# Designing a minibinder for Activator of 90 kDa heat shock protein ATPase-like protein 1

The target is Activator of 90 kDa heat shock protein ATPase-like protein 1 from Astrocoeniina, possibly a single domain of it.

Target sequence: MHVEFSQGMILPSKNSQVLHRPDVDQNNAAFKDAMNDPASDKNKKNINSQSQVGCPILTKNLTMQEVFLTSAEELYTTLIDQQRLEAFTRSSVKVDASRGGAFVLFNGNVTGKFQELISGEKIVMQWRYKSWPDGYHSTATIKLDQKDDCTELVLIQSGIPEEDYDRTKQGWKQYYWASMKQTFCWGTKYF

Starting binder: SLLRILRDILQSALRNIRFFRRRLRRAAAKGDREAARKIRRIIRKYERIRRQLQRRIREAESQ

The predicted pose of the binder on its target:
């Protein structure tokens, strides 16, 4: 469990010790401090009745932007390939990267299905935490924009249960974007 | 295994070096000196990462 990287030049040389993966699921308590960032919350509250007739759930929408020093194709592959996902989530992963294919991340705490896959450009998926109401998913859209010297990523996620909005936002920040940058050395800091 | 992960990341770094070298040629053909300078820095970063990955792979293979 070597997660202390300097400059992105150090890789987790001890990730071969699967038994000591970081407590990804237990980091939910650390997300409370991220709840108090209202300036980044540009999404409106919604009532969402997906899959549950007569039981509306209050929801919020999330938009995030990130920059990665890699190609759009590399970034896309990392988001849908089992071995790449296992490397940066530091947990076991099951993924069927096809339209309608299912995925299970973070030891079952995140699940969903792919709705649209456009290589190097776009991923649309139904995405949920295990704790959300049965049968309920948000829709997460990832768009990749290849630039000359980087790739820009935009996440648009609709239908997030209001009570889990801050945890969802912090989870993307810490366990997706930051972890990917650290694992694959894709950080935006110039040397 | 650790070796498999290191080899996958090395291959990703090699692909990025090739990709950014193509982008550098494109920026140079346009006369875009600012883009070319930024891309050269990225290539140098990946060359350092490649060398460190190769060293760590050699170390892991000798164990």
């Amino acid at each position: 469990m070597h997660v202390e990287f300097s400059q992105g030049m150090i890789l987790p040389s001890k990730n071969s010790q699967v038994l000591h993966r970081p407590d990804v699921d237990q980091n939910n308590a650390a997300f409370k401090d991220a709840m108090n960032d209202p300036a980044s919350d540009k999404n409106k509250k919604n009532i969402n009745s997906q899959s549950q007739v007569g039981c509306p759930i209050l929801t919020k929408n999330l938009t995030m932007q990130e920059v990665f020093l890699t190609s759009a194709e590399e970034l896309y592959t990392t988001l849908i390939d089992q071995q790449r996902l296992e490397a940066f989530t530091r947990s076991s992963v099951k993924v069927d990267a096809s339209r309608g294919g299912a995925f299970v991340l973070f030891n079952g705490n995140v699940t969903g299905k792919f709705q649209e896959l456009i290589s190097g450009e776009k991923i649309v998926m139904q995405w949920r935490y295990k704790s959300w109401p049965d049968g309920y998913h948000s829709t997460a859209t990832i768009k990749l924009d290849q630039k000359d010297d980087c790739t820009e990523l935009v996440l648009i996620q609709s239908g997030i249960p209001e009570e889990d909005y801050d945890r969802t936002k912090q989870g993307w920040k810490q366990y997706y974007w930051a972890s990917m940058k650290q694992t694959f050395c894709w950080g935006t800091k110039y040397f | 295994s650790l070796l498999r992960i290191l080899r996958d990341i090395l291959q990703s770094a090699l692909r990025n070096i090739r990709f950014f070298r193509r982008r550098l040629r494109r920026a140079a053909a346009k006369g875009d000196r600012e883009a070319a300078r930024k891309i050269r820095r990225i290539i140098r970063k990946y060359e350092r990462i490649r060398r460190q990955l190769q060293r760590r792979i050699r170390e892991a293979e000798s164990q």

All structures and effects on binding here are computed predictions, not measurements.

## The target's L69 and D148 loops

Binder Y46, in helix 2, hydrogen-bonds to the backbone of target L69. What does Y46R do? The modelled interface deteriorates sharply. The binder adopts another pose, with the arginine bonding to the backbone of target D148. A flexible, charged chain is probably a poor substitute for a ring here.

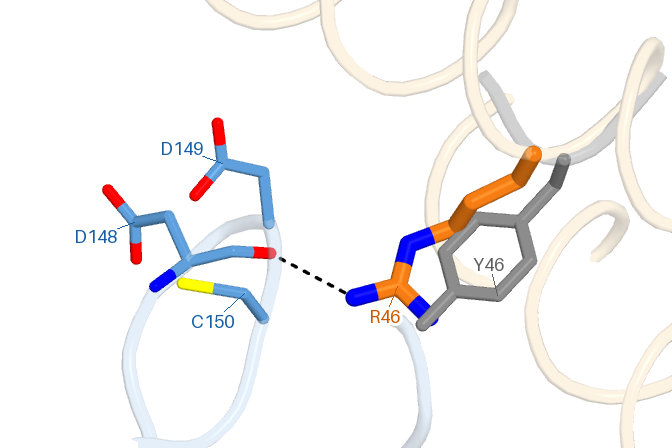
Y46R near target D148, D149 and C150, with the old binder overlaid on the new pose (old side chain gray, new orange, target blue). Each close-up shows one of several predicted models, with close polar atoms joined by dashes; some don't hold up in repeat predictions, and the text doesn't count them.

In helix 1, binder F20 rests against target L69, T70 and D149, while R56 in helix 2 grazes target I10 and L11. How does F20R/R56S fare? It ranks worse. The pose changes, leaving R20 only brushing target D148 and S56 target C185. Lost aromatic packing may be responsible, though the two replacements cannot be separated.

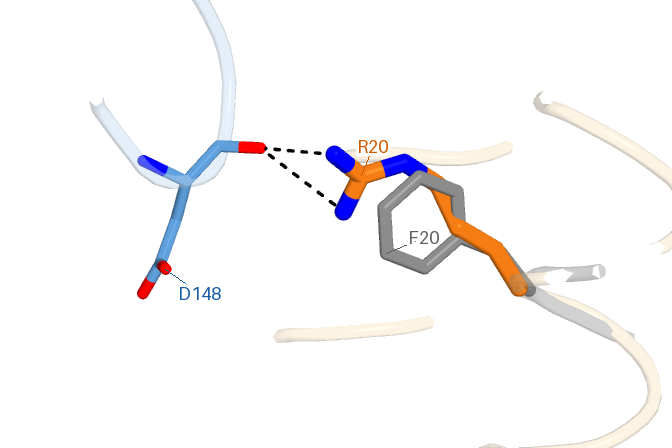
F20R beside target D148.

Binder R23, in helix 1, lies against target D148 and forms a salt bridge with it. Is R23Q helpful or harmful? It is predicted to be helpful and becomes the running best. Glutamine hydrogen-bonds to the D148 backbone, and binder I5 gains contact with target P12. A shorter, neutral side chain may fit this loop better.

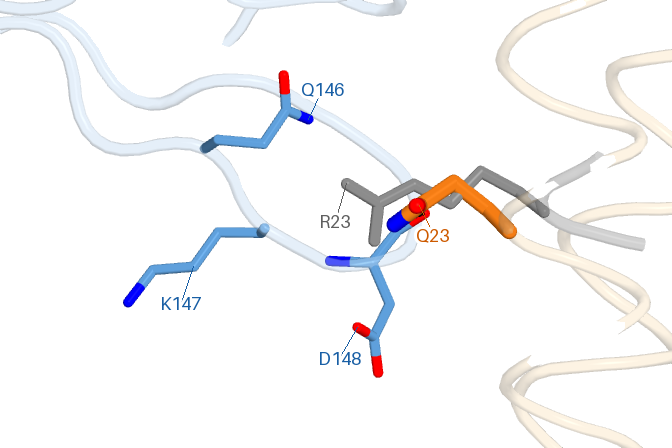
R23Q with target Q146, K147 and D148.

## The two helices along the target surface

Binder Q52, in helix 2, touches target F5. Does Q52L make a difference? The ranking hardly moves, so the running best stays. Leucine finds no lasting partner, while binder K38 gains a salt bridge to target D149 and contacts with target L11 are lost. The F5 contact seems dispensable.

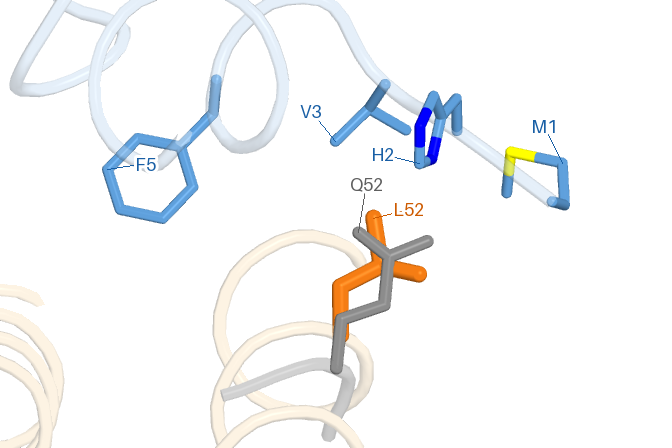
Q52L near target M1, H2, V3 and F5.

Binder S12, in helix 1, hydrogen-bonds to target E74. What follows from S12D? The design is predicted to bind much more weakly, in a different pose. Aspartate puts a negative charge beside E74, and repulsion is the likely cause.

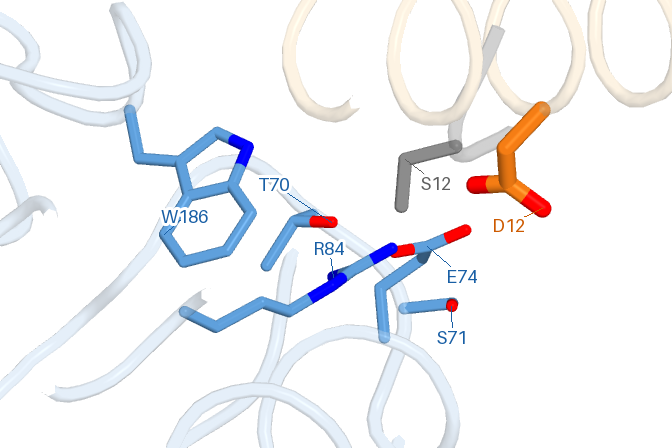
S12D among target T70, S71, E74, R84 and W186.

In the running best, K38 of helix 2 only skims target D149. How does K38F compare? It is predicted to be harmless but no help, and is not kept. The ring lies against target L69, D149 and F191, while binder R56 loses target L11. Extra contacts need not improve a prediction.

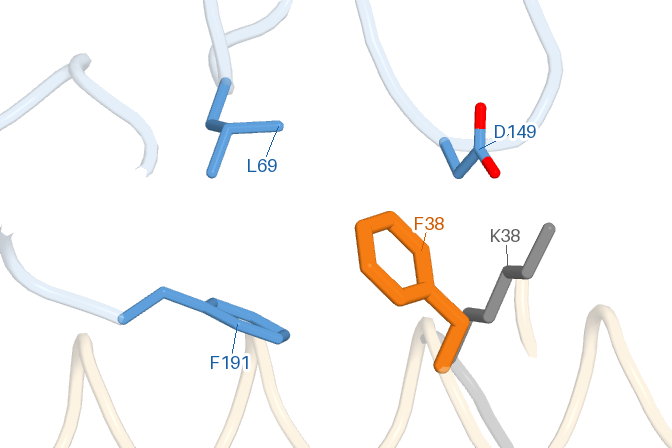
K38F with target L69, D149 and F191.

Binder Y46 now hydrogen-bonds to target W186 as well as the L69 backbone. What about another aromatic, Y46W? The design ranks far worse. Tryptophan meets target C185, W186 and F191, but both hydrogen bonds disappear, as does one from binder N16 to the backbone of target S71. The double ring may be too bulky.

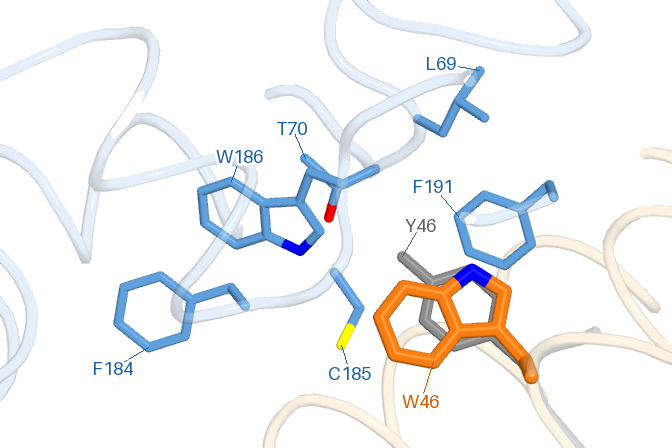
Y46W amid target L69, C185, W186 and F191.

Binder F20 still covers target L69, T70 and D149. What happens with F20I alone? This step is predicted to diminish binding greatly. The binder settles elsewhere, with isoleucine just reaching target I10. Hydrophobicity alone seems insufficient; the broad, flat ring probably matters.

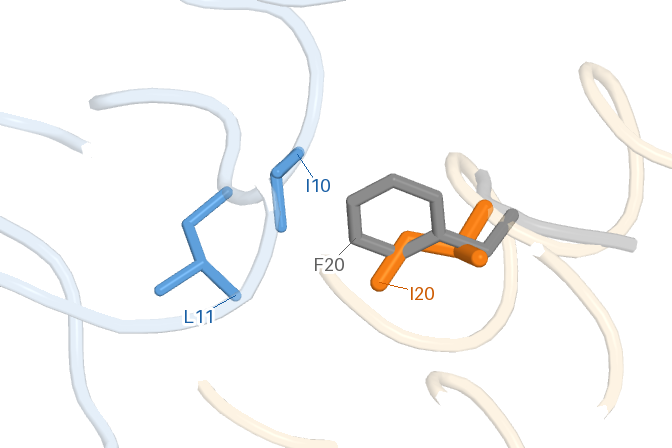
F20I near target I10 and L11.

F20Q/L53A replaces that same ring along with L53 of helix 2, which contacts target M9. How does the pair do? The modelled interface deteriorates badly. The pose shifts, Q20 makes only glancing contacts, A53 holds none, and binder S12 loses its bond to target E74. This fits a need for F20, although L53A may contribute.

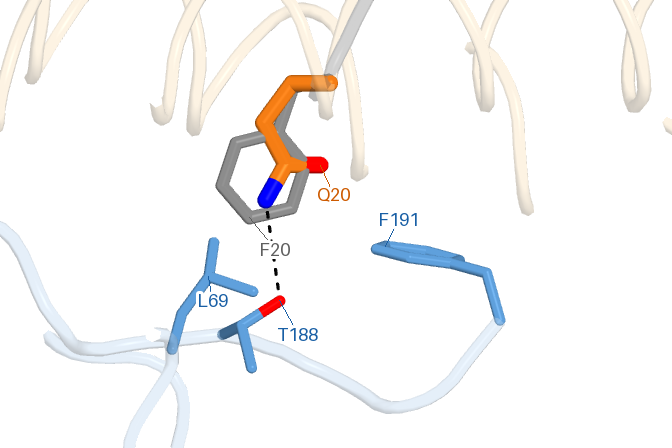
F20Q near target L69, T188 and F191.

## The target's F184–C185 patch and the Q146–D149 stretch

Binder I49, in helix 2, sits against target M9 and C185. What does I49F bring? The design is predicted to bind more tightly and becomes the running best. Phenylalanine contacts target F184 and C185, probably covering this nonpolar patch more fully. Binder I5 moves from target P12 to A87, and binder K38 forms a salt bridge with target D149.

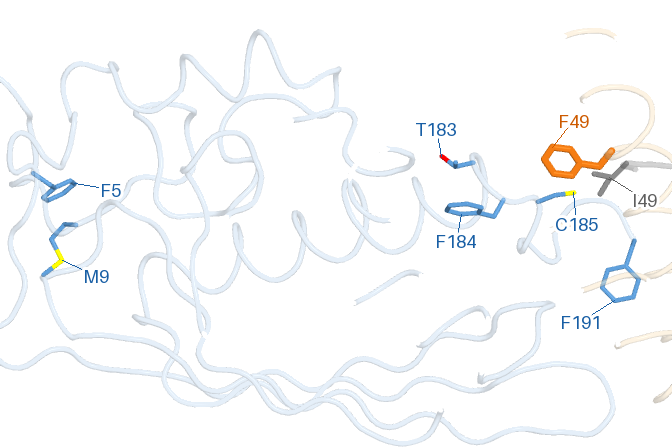
I49F with target M9, T183, F184, C185 and F191.

Binder K30, in helix 1, forms a salt bridge with target D148. Does K30Y matter? The prediction is essentially unchanged, and lysine stays. Tyrosine has no stable target contact, so the bridge apparently contributes little.

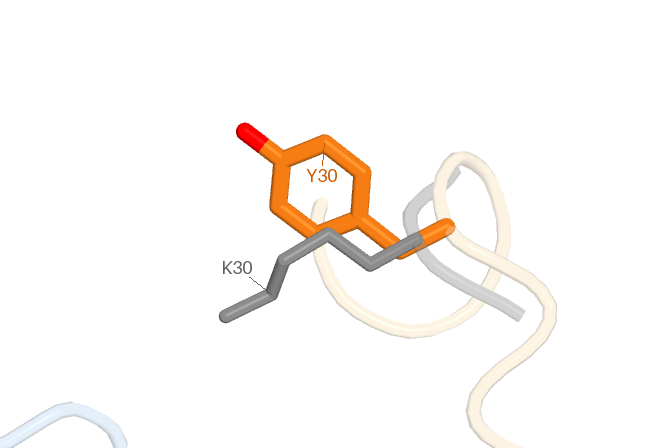
K30Y, with no target residue close enough to draw.

Binder F19, in helix 1, leans on target S71 and Q146. What is the effect of F19V? The design ranks much worse. Valine loses touch with the target, the pose shifts, and binder R15, F20 and Q23 each lose a contact. The large ring likely steadies this whole stretch of helix.

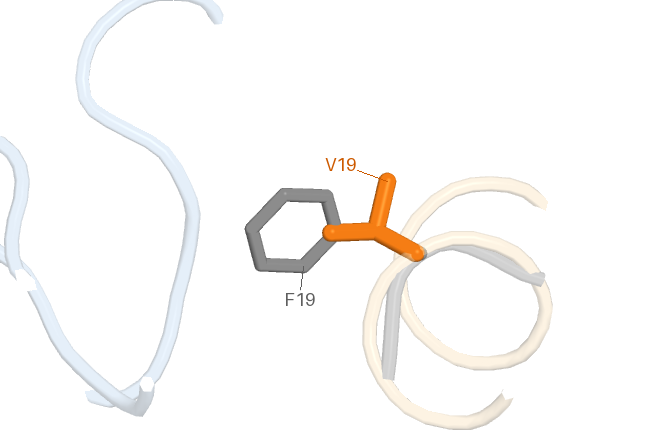
F19V, with no target residue within drawing range.

Binder K38 now touches target D149 and pairs with its charge. Where does K38T rank? About level with the running best, which stands. Threonine scarcely reaches D149, suggesting that this salt bridge is optional too.

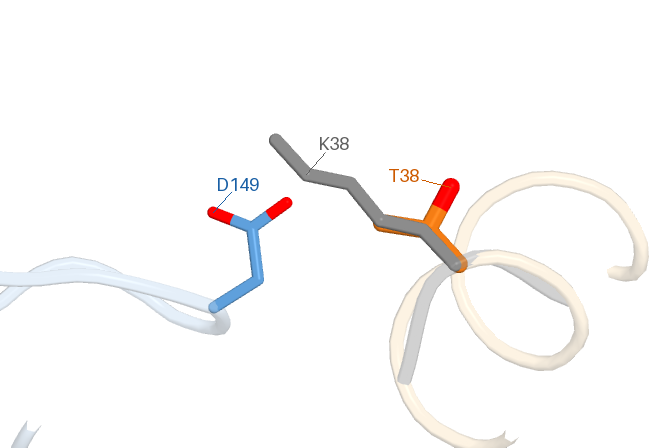
K38T beside target D149.

K38R/Y46F changes that lysine, still paired with target D149, and the tyrosine bonded to target W186 and the L69 backbone. How do they fare together? The modelled interface improves, and both replacements are carried forward. R38 keeps the salt bridge, and F46 nestles against target L69, C185 and W186. Binder S12 gains a hydrogen bond to target R84, and binder N16 trades the target's S71 backbone for that of L69. The site may prefer a plain six-membered ring, but neither replacement is tested alone.

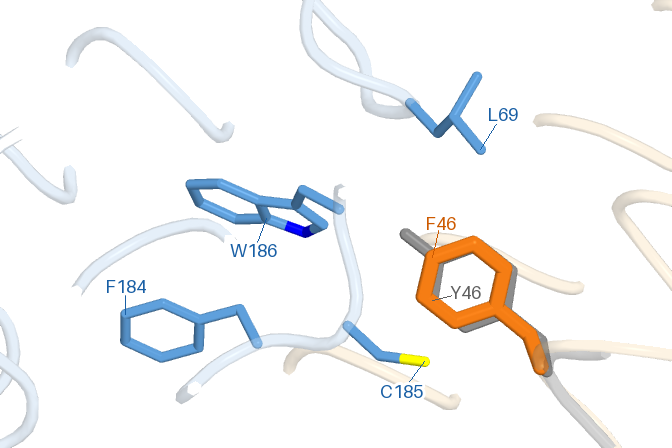
Y46F with target L69, F184, C185 and W186.

## The target's helices and flanking loops

In helix 1, binder R4 contacts target Q83, and S12 hydrogen-bonds to target E74 and R84. What does R4L/S12A change? Very little in the ranking, and it is not adopted. L4 bonds to Q83 through its backbone, while A12 only grazes E74 and R84. The serine's bonds appear expendable, at least in this pair, which suggests that the trouble with S12D is the added charge.

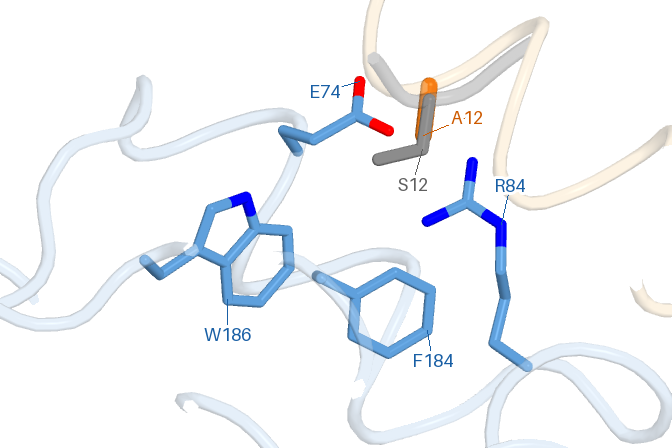
S12A near target E74, R84, F184 and W186.

Binder F20 lies on target L69, T70 and D149, and binder R38 pairs with D149. How does F20R/R38L turn out? It is predicted to diminish binding. In a different pose, R20 bonds to the target backbone at G187, T188 and K189, and L38 touches target Y190. Since position 38 tolerates other replacements, losing F20 is the likelier cause.

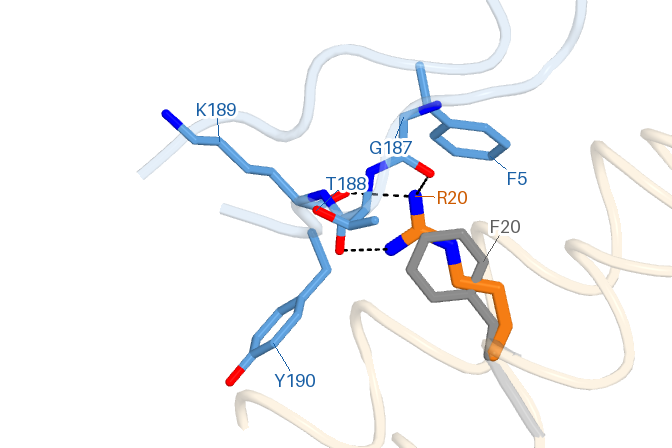
F20R with target G187, T188, K189 and Y190.

Binder Q23 touches target D148 and bonds to its backbone. What comes of the shorter Q23N? Predicted binding holds roughly steady, and glutamine stays. Asparagine keeps the backbone bond, so either amide seems to serve, although binder K30 loses its bridge to D148.

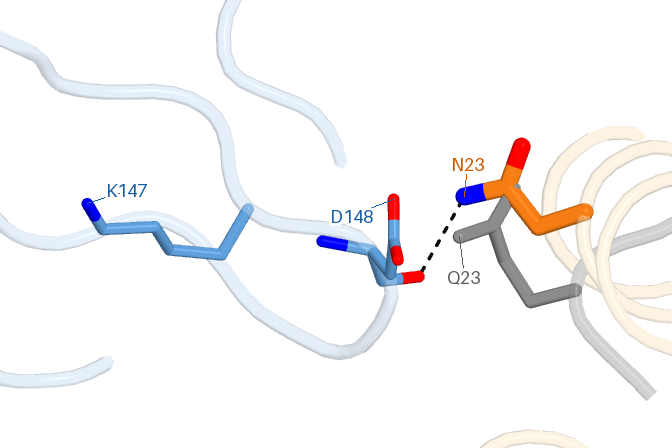
Q23N with target K147 and D148.

## What this target wants from a binder

The best design overall carries R23Q/K38R/Y46F/I49F. It ranks far better than the start, and its interface is predicted with confidence.

Final binder: SLLRILRDILQSALRNIRFFRRQLRRAAAKGDREAARRIRRIIRKFERFRRQLQRRIREAESQ

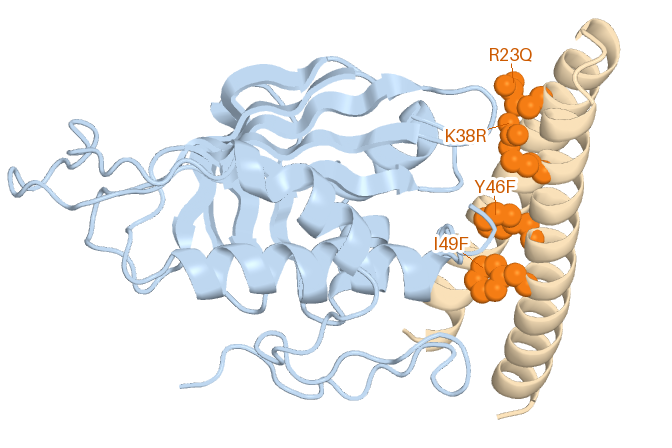
The final complex, with the target pale blue, the binder pale orange and the side chains changed from the start as orange spheres.

The predictions favor four phenylalanines on the binder. In helix 1, F19 covers target S71 and Q146, and F20 covers target L69, T70 and D149. In helix 2, F46 and F49 share the nonpolar patch of target L69, F184, C185 and W186, though the evidence for F46 over tyrosine comes only from a paired replacement.

Around these rings, the predictions favor a neutral amide at binder position 23, bonding to the backbone of target D148, and a small, uncharged residue at position 12. Binder positions 30, 38 and 52 appear tolerant, and individual salt bridges to target D148 and D149 seem to count for little.

The changes to avoid, by these predictions, are removing the ring at binder position 19 or 20, placing arginine or tryptophan at 46, and putting a negative charge at 12, next to target E74.